A shallow, largely nonpolar protein surface poses a hard chemical problem: it offers few polar groups to steer a partner, and burying its side chains takes a close match of shapes. The site studied here, on L-rhamnose mutarotase from Gammaproteobacteria, was mostly helical and rich in such side chains. The binder was a nanobody of 126 residues. All structures and binding effects below came from computation rather than measurement.

Target sequence: MQQHVLMIDLVDDETMIGEYVAWHASGAVPASVISSIRDSGITAMNIYRVANRLAMVIEVTDDFSFKSKAVSDREDPDVVAWEALMARFQRPLPCAEPGEKWVIGELIFNLTATS

Starting nanobody: QVQLQESGGGLVMTGGSLRLSCAVSGRNISTYFPAWFRQAPGKEREFVSGMILIIGRTYSADSVKDRFTISRDKTKNTVYLQMNSLKPEDTAVYYCAALDLADLDNIVDPEDYDYWGQGTQVTVSS

A model of the two together, with the target as the first chain:
């Protein structure tokens, strides 16, 4: 079981931030999108917000692959549609590559490994 | 690249029902906001109904909201408009239109829609 952190910003507008949060309320995310996430090998996902900045923390199975998820996402019309709806609210980080939304964080410190 | 084709129009008596279909080719309709518009002779196109397909959220003009229902068949890449309790003032050419979900803004403005079908005539007689 591995953990990853991904980051993106929201457009810095109070109304748009509130709407984005509402789209993620319990039961608001489409079941087909939830199933796609679980089927890719993501076993836990939490999204945290500070102002207009988001951090997504995921736990994944040992066979999880970002490449495989990207391929299956592009082939799933429901995921593509959900991503299009969310794109209206999102602002890629300055360091994001062209077409990149969520940017994978680099692990720079692990307390457990410091022994 | 996206093509829309309406069908199911025709002549119907007041109080009758009709179901319009909009077949989508090229791309999956789920990634768009599909909507129905109508245009009566001498009038501008007016919004009838639209749907955010992945969550099932529907939008309808006040004049039709209790009589018309937009729906979709996920397996056929097709959107429907079920029209019940039809009235003579519903007589119009009905158009299927689609707007990219990433550009969703003013759903009632026909100028915001990128793709249009050719239209299908609905005539409601007394």
């Amino acid at each position: 079981m591995q953990q990853h952190v991904l980051m993106i910003d929201l457009v810095d507008d109070e109304t748009m931030i509130g709407e984005y949060v509402a789209w993620h309320a319990s039961g608001a995310v489409p079941a087909s999108v939830i199933s796609s996430i679980r089927d890719s090998g993501i076993t836990a996902m939490n999204i945290y917000r500070v102002a207009n900045r988001l951090a997504m923390v995921i736990e994944v199975t040992d066979d999880f692959s970002f490449k495989s998820k990207a391929v299956s996402d592009r082939e799933d019309p429901d995921v593509v549609a959900w991503e299009a709806l969310m794109a209206r609210f999102q602002r890629p980080l300055p360091c994001a590559e062209p077409g990149e939304k969520w940017v994978i964080g680099e692990l720079i410190f692990n307390l457990t490994a410091t022994s | 690249q996206v093509q829309l084709q309406e069908s199911g129009g025709g002549l119907v008596m007041t109080g009758g029902s009709l179901r319009l279909s909009c077949a989508v080719s090229g791309r999956n309709i789920s990634t768009y906001f599909p909507a129905w518009f109508r245009q009566a002779p001498g009038k501008e196109r007016e919004f009838v109904s639209g749907m955010i397909l992945i969550i099932g959220r529907t939008y309808s003009a006040d004049s039709v909201k209790d009589r018309f229902t937009i729906s979709r068949d996920k397996t056929k890449n097709t959107v429907y408009l079920q029209m019940n309790s039809l009235k003579p003032e519903d007589t119009a050419v009905y158009y299927c239109a689609a707007l990219d979900l990433a550009d969703l803004d003013n759903i009632v403005d026909p100028e915001d829609y990128d793709y249009w079908g050719q239209g299908t005539q609905v005539t409601v007689s007394s």

Numbering runs sequentially along each chain, without an antibody scheme. Every swap was made in the binder, on the best design so far. At the start, the binder's CDR1 loop lay against target Pro77, Val80 and Ala81, CDR2 covered a patch including target Trp23, Pro30 and Trp82, and CDR3 reached target Leu85 and Arg88.

## Step 1: position 52

The first swap put serine in place of Ile52, a CDR2 residue that packed against target Trp23 and Leu85. The binder was predicted to underperform the starting design by a wide margin. No reliable pose emerged, probably because a small hydroxyl side chain could not cover those two large nonpolar residues.

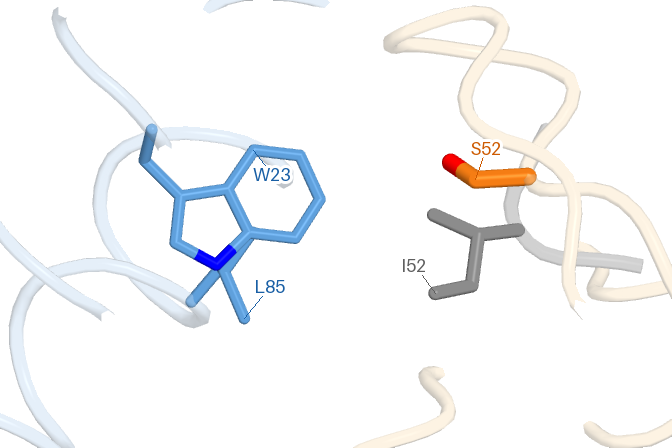
Serine in place of Ile52 near target Trp23 and Leu85, with the old side chain gray, the new one orange and target residues blue. The close-ups each come from a single predicted structure, whose polar contacts are dashed; some don't hold up in repeat predictions, and the text doesn't count them.

## Step 2: positions 30 and 31

CDR1 received arginine in place of Ser30 and serine in place of Thr31. Ser30 had grazed target Pro77, Asp78 and Ala81, while Thr31 rested on target Val80 and Ala81. The computed effect on binding was strongly negative, and the binder's placement became uncertain. Arginine may have been too bulky, though the two swaps were not separated.

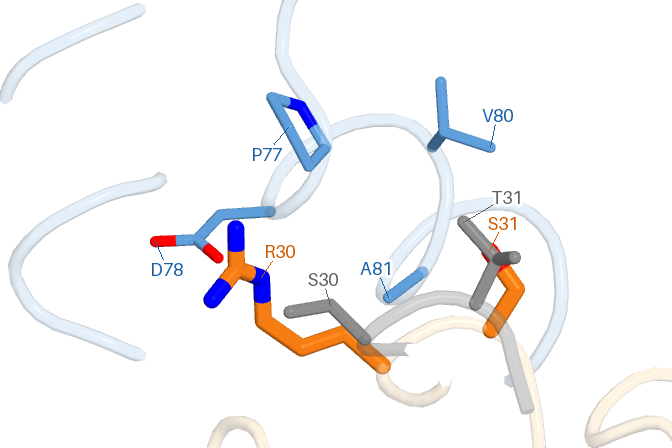
Arginine in place of Ser30 and serine in place of Thr31, with target Pro77, Asp78, Val80 and Ala81.

## Step 3: positions 30 and 54

Next came alanine in place of the lightly touching Ser30, and leucine in place of Ile54, which lay in CDR2 against target Pro30, Asp78, Ala81, Trp82 and Leu85. Following these swaps, the complex was predicted to be more stable, and both were kept.

Ala30 packed on target Pro77, and Leu54 retained its predecessor's partners except Leu85. Binder Leu104 traded packing on target Arg88 for a backbone hydrogen bond to it, and binder Asp105 formed a salt bridge with the same arginine. Binder Thr31 shifted from target Ala81 to Ala84, and binder Asn28 left target Pro77. The loops seemed to have settled differently, a gain that could not be assigned to either swap alone.

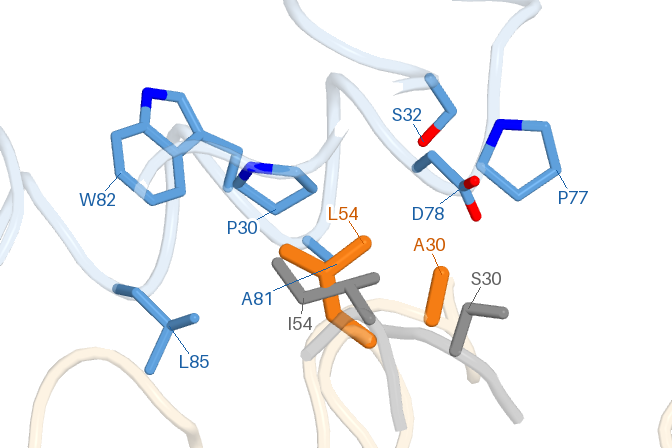
Leucine in place of Ile54 and alanine in place of Ser30, with target Pro30, Ser32, Pro77, Asp78, Ala81, Trp82 and Leu85.

## Step 4: position 31

This step put alanine in place of Thr31, which now rested on target Ala84. Against the best design so far, the variant won on predicted affinity and was carried forward. Ala31 only brushed target Val80 and Ala84, but binder Ala30 gained packing on Val80, and binder Ala102 formed a backbone-to-backbone hydrogen bond with Ala84. Trimming one side chain plausibly let its neighbors approach the helix.

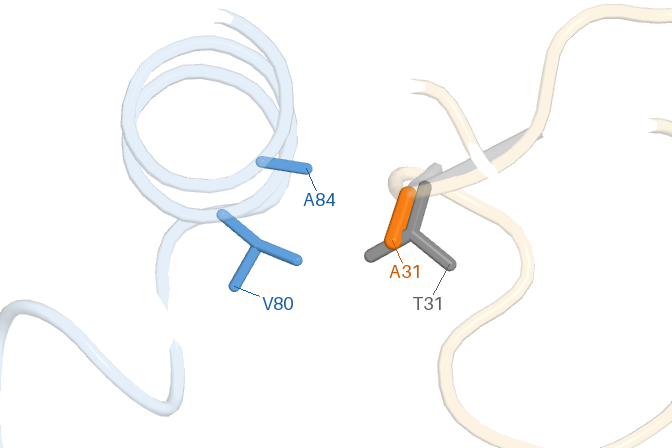
Alanine in place of Thr31, with target Val80 and Ala84.

## Step 5: positions 54 and 102

The swaps were valine in place of Leu54, which touched target Pro30, Asp78, Ala81 and Trp82, and tyrosine in place of Ala102, the CDR3 residue hydrogen-bonded to target Ala84. The binder was predicted to fall far short of the best design so far. It had no dependable pose. Valine may have underfilled its space, or tyrosine may have crowded the helix.

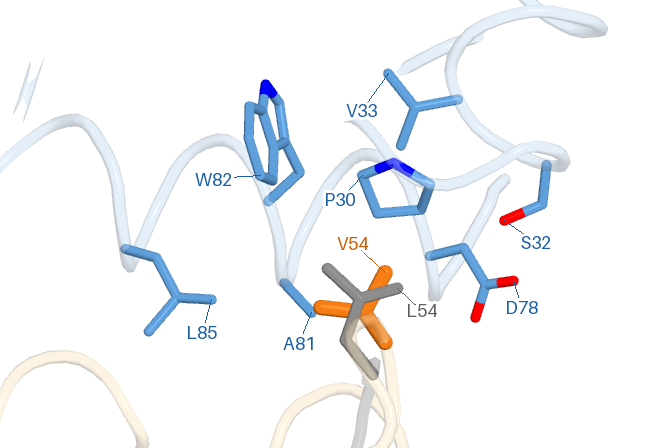
Valine in place of Leu54, with target Pro30, Ser32, Val33, Asp78, Ala81, Trp82 and Leu85.

## Step 6: positions 28 and 104

Isoleucine in place of Asn28, which skimmed target Val80, was paired with glycine in place of Leu104, whose backbone bonded to target Arg88. The modelled effect on binding was sharply negative, with no convincing pose. Glycine can make the same backbone bond, but its flexibility may have loosened CDR3; the CDR1 swap could equally have been responsible.

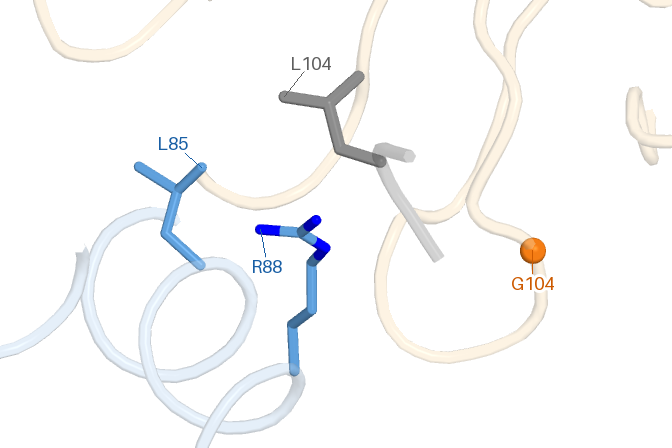
Glycine in place of Leu104, with target Leu85 and Arg88 and the variant laid onto the earlier design's pose.

## Step 7: position 28

A single swap put phenylalanine in place of Asn28, at the fringe of the interface by target Val80. Afterward the complex was predicted to be much less stable, and its geometry was unresolved. So light a contact did not explain the loss, though asparagine may have helped shape CDR1.

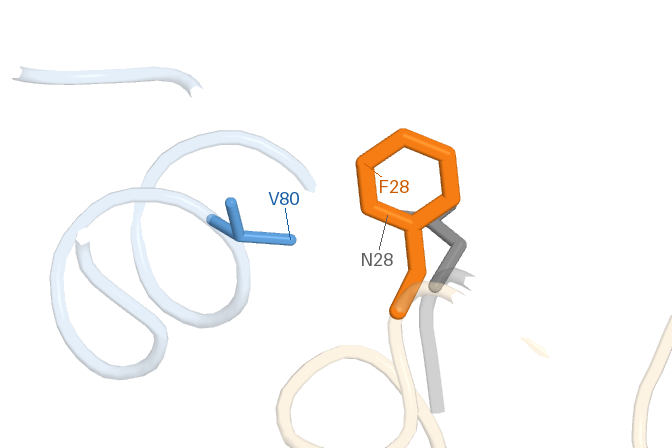
Phenylalanine in place of Asn28, with target Val80 and the variant laid onto the earlier design's pose.

## Step 8: position 99

CDR3 received threonine in place of Leu99, which had no steady contact with the target. The variant lost heavily on predicted affinity to the best design so far and found no reliable pose. Contacts offered no explanation; the leucine perhaps supported the loop from within.

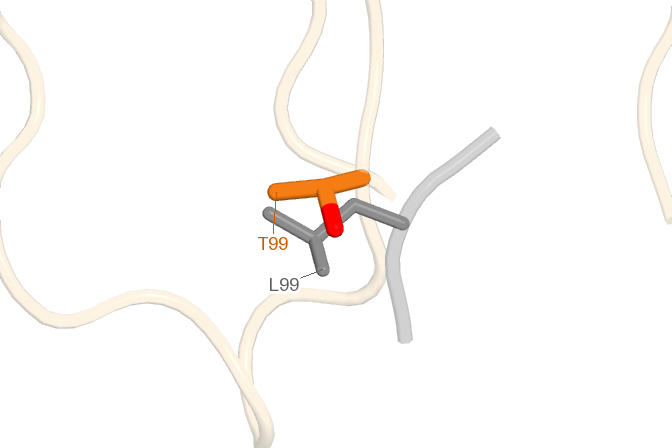
Threonine in place of Leu99, with no target residue close enough to be drawn.

## Step 9: positions 30 and 102

Valine in place of Ala30, which packed on target Pro77 and Val80, accompanied tyrosine in place of Ala102, the backbone partner of target Ala84. The binder was predicted to underperform the best design so far.

Val30 kept only Pro77, which binder Asn28 also reached. Tyr102 packed on target Ala84 and Ala87 but lacked the backbone bond. Binder Leu101 lost Ala84, and both polar links to target Arg88 disappeared. Added bulk probably displaced CDR3. Since Tyr102 allowed a pose here, Val54 likely contributed to the larger loss in step 5.

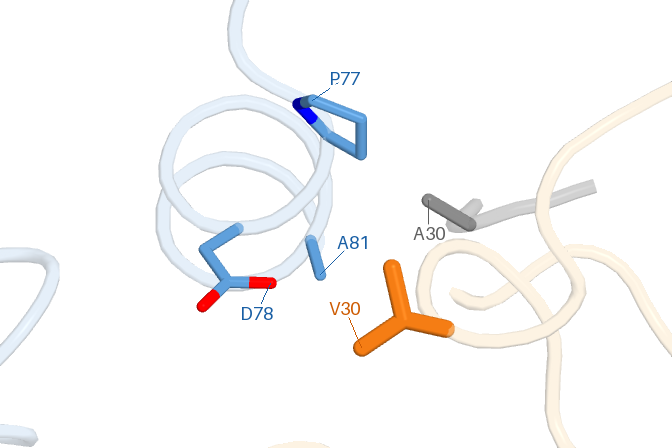
Valine in place of Ala30, with target Pro77, Asp78 and Ala81 and the old binder laid onto the new pose.

## Step 10: positions 55 and 100

This step put valine in place of Ile55, a CDR2 residue lying on target Trp23, and histidine in place of Asp100, which had no steady target contact. The predicted effect on binding was positive, and both swaps were kept.

Val55 still packed on Trp23, now joined by binder Arg57, while His100 lightly touched target Ala84. The shorter valine may have made room for the arginine, or removing a negative charge may have suited CDR3. Neither swap was tested alone.

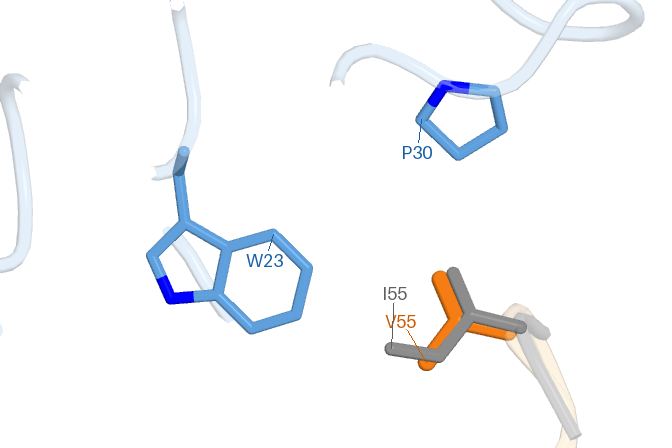
Valine in place of Ile55, with target Trp23 and Pro30.

## Step 11: positions 101 and 102

CDR3 took valine in place of Leu101, which packed on target Ala81, Ala84 and Leu85, and leucine in place of Ala102, bonded to the backbone of Ala84. Following these swaps, the modelled complex was far less stable.

Val101 no longer reached Ala81, and Leu102 packed on Ala84 without the hydrogen bond. Binder Ala30 lost target Pro77. New packing by binder Ala31 on Ala81 and binder Leu104 on target Arg88 apparently could not make up for this.

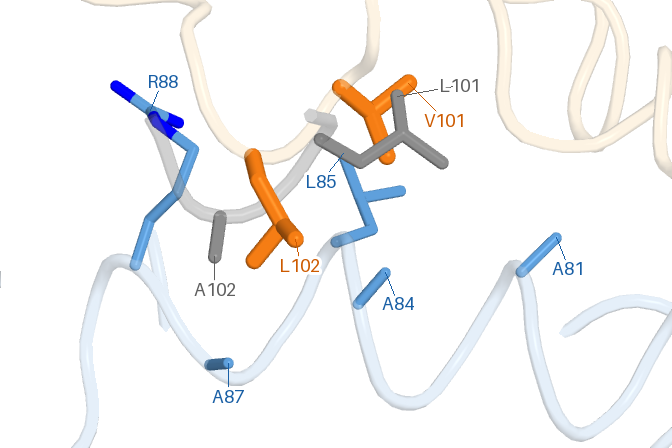
Valine in place of Leu101 and leucine in place of Ala102, with target Ala81, Ala84, Leu85, Ala87 and Arg88.

## Step 12: positions 28 and 55

The swaps were aspartate in place of Asn28, which grazed target Val80, and asparagine in place of Val55, which rested on target Trp23. Against the best design so far, the variant lost badly on computed affinity.

Asp28 made no steady contact, and binder Ala102 lost its bond to target Ala84. Asn55 still touched Trp23, but covering that ring with an amide may have cost hydration with little return. The new charge in CDR1 was another possible cause.

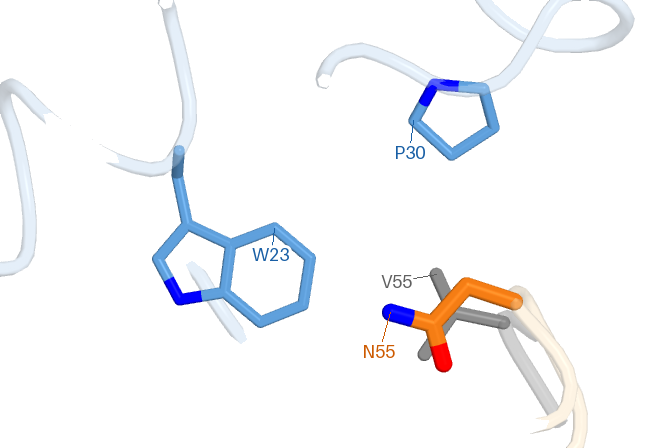
Asparagine in place of Val55, with target Trp23 and Pro30.

## Step 13: position 101

Here isoleucine went in place of Leu101, on target Ala81, Ala84 and Leu85. The binder was predicted to perform far below the best design so far, and no trustworthy pose remained. These residues are isomers, so shape was the likely cause: isoleucine, like the valine of step 11, branches next to the backbone.

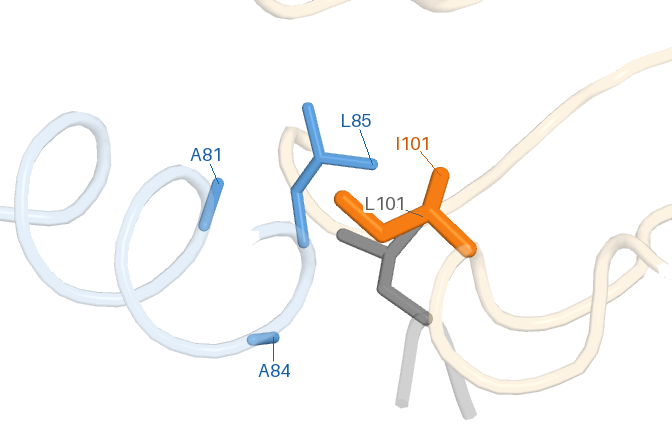
Isoleucine in place of Leu101, with target Ala81, Ala84 and Leu85.

## Step 14: positions 100 and 101

Asparagine in place of His100, which brushed target Ala84, came with proline in place of Leu101, which covered target Ala81, Ala84 and Leu85. The expected effect on binding was strongly negative, leaving the pose undefined. Proline lacks leucine's reach and constrains the backbone, making it the likelier cause, though it was not isolated.

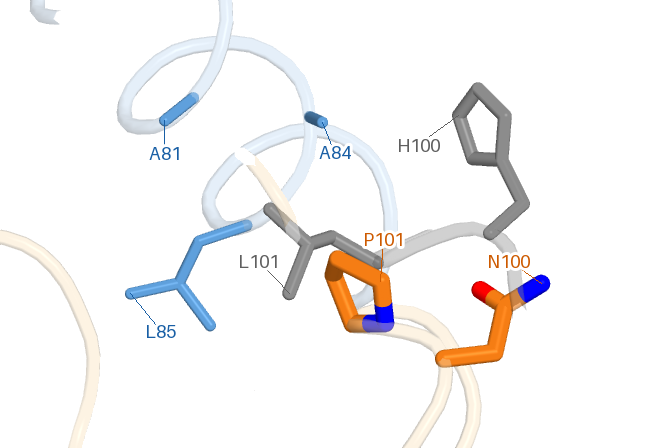
Proline in place of Leu101 and asparagine in place of His100, with target Ala81, Ala84 and Leu85.

## Step 15: positions 99 and 107

CDR3 received isoleucine in place of Leu99 and proline in place of Ile107, neither of which steadily touched the target. With these swaps, the complex was predicted to be less stable.

The new residues also stayed clear of the target. Binder Asn28 and His100 gained packing on target Val80 and Ala84, respectively, and binder Asp105 gained a backbone hydrogen bond to target Arg88. However, binder Ala30 lost target Pro77 and binder Leu101 lost target Ala81, suggesting that a reshaped loop had shifted the fit.

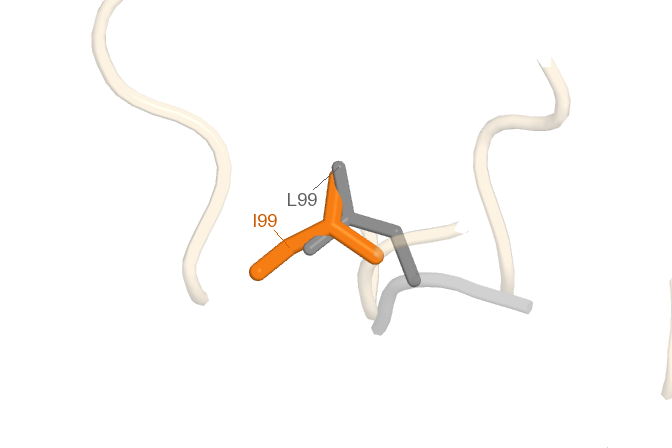
Isoleucine in place of Leu99, with no target residue near enough to be drawn.

## Step 16: positions 54 and 102

Glutamate went in place of Leu54, among target Pro30, Asp78, Ala81 and Trp82, and glycine in place of Ala102, the backbone partner of target Ala84. The variant lost by a wide margin on predicted affinity and had no credible pose. Burying a carboxylate beside Asp78 was probably costly, and glycine may also have slackened CDR3.

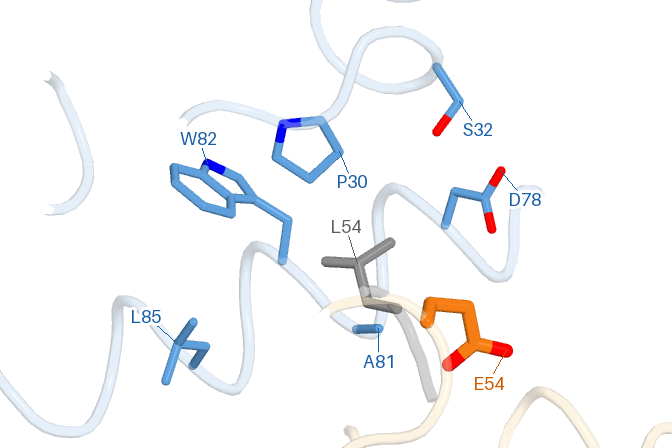
Glutamate in place of Leu54, with target Pro30, Ser32, Asp78, Ala81, Trp82 and Leu85.

## Step 17: positions 54 and 102

The same sites, facing the target's Trp82 patch and Ala84, took phenylalanine in place of Leu54 and serine in place of Ala102. The binder was predicted to underperform the best design so far.

Phe54 kept target Pro30, Ala81 and Trp82, gaining Leu85 but losing Asp78. Ser102 preserved the backbone bond and added packing on target Ala87. These contacts did not clearly explain the decline, though the rigid ring may have fitted less well.

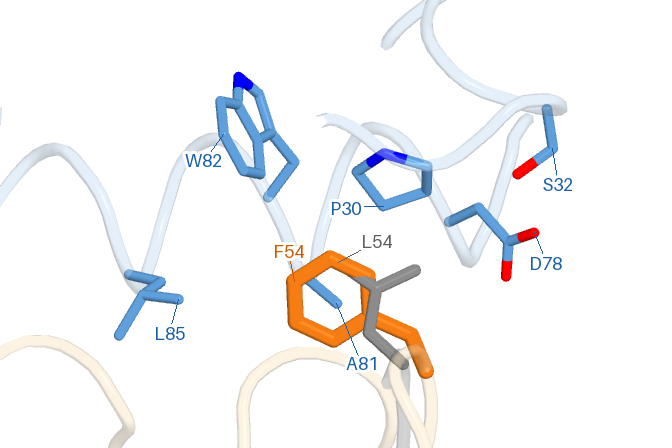
Phenylalanine in place of Leu54, with target Pro30, Ser32, Asp78, Ala81, Trp82 and Leu85.

## The resulting design

The overall best came from step 10, carrying Ala30, Ala31, Leu54, Val55 and His100. It was predicted to bind far better than the starting nanobody, with a confidently modelled interface.

Final nanobody: QVQLQESGGGLVMTGGSLRLSCAVSGRNIAAYFPAWFRQAPGKEREFVSGMILLVGRTYSADSVKDRFTISRDKTKNTVYLQMNSLKPEDTAVYYCAALHLADLDNIVDPEDYDYWGQGTQVTVSS

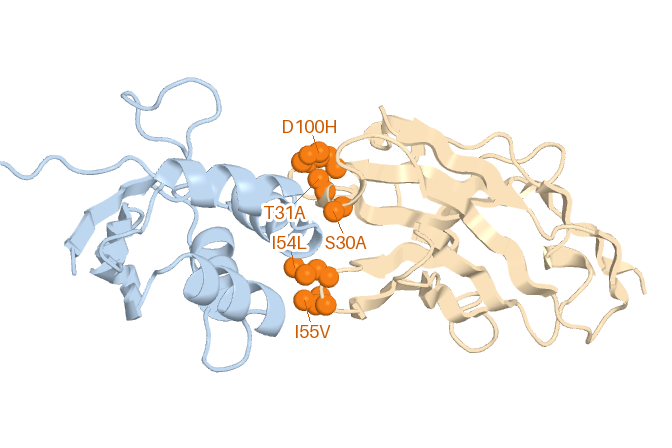
The whole final complex, with the target pale blue, the binder pale orange and side chains that differ from the start as orange spheres.

## What the target wanted

The predictions favored aliphatic side chains of closely matched shape. Binder Leu101 covered target Ala81, Ala84 and Leu85, and even its isomer was a poor substitute. Binder Ile52 lay on target Leu85, Leu54 fitted against target Pro30, Asp78, Ala81 and Trp82, and Val55 shared target Trp23 with binder Arg57.

Close to the target's helix, the predictions favored small residues: alanine at binder positions 30, 31 and 102. These accompanied packing on target Pro77 and Val80 and a backbone bond from binder Ala102 to target Ala84, while the backbone of binder Leu104 engaged target Arg88.

They disfavored bulk at binder positions 30 and 102, polar or charged groups at 52, 54 and 55, and glycine or proline in CDR3, although most of that evidence came from paired swaps. They also favored leaving binder Asn28 and Leu99 alone, since residues with little or no target contact may still hold the loops in shape.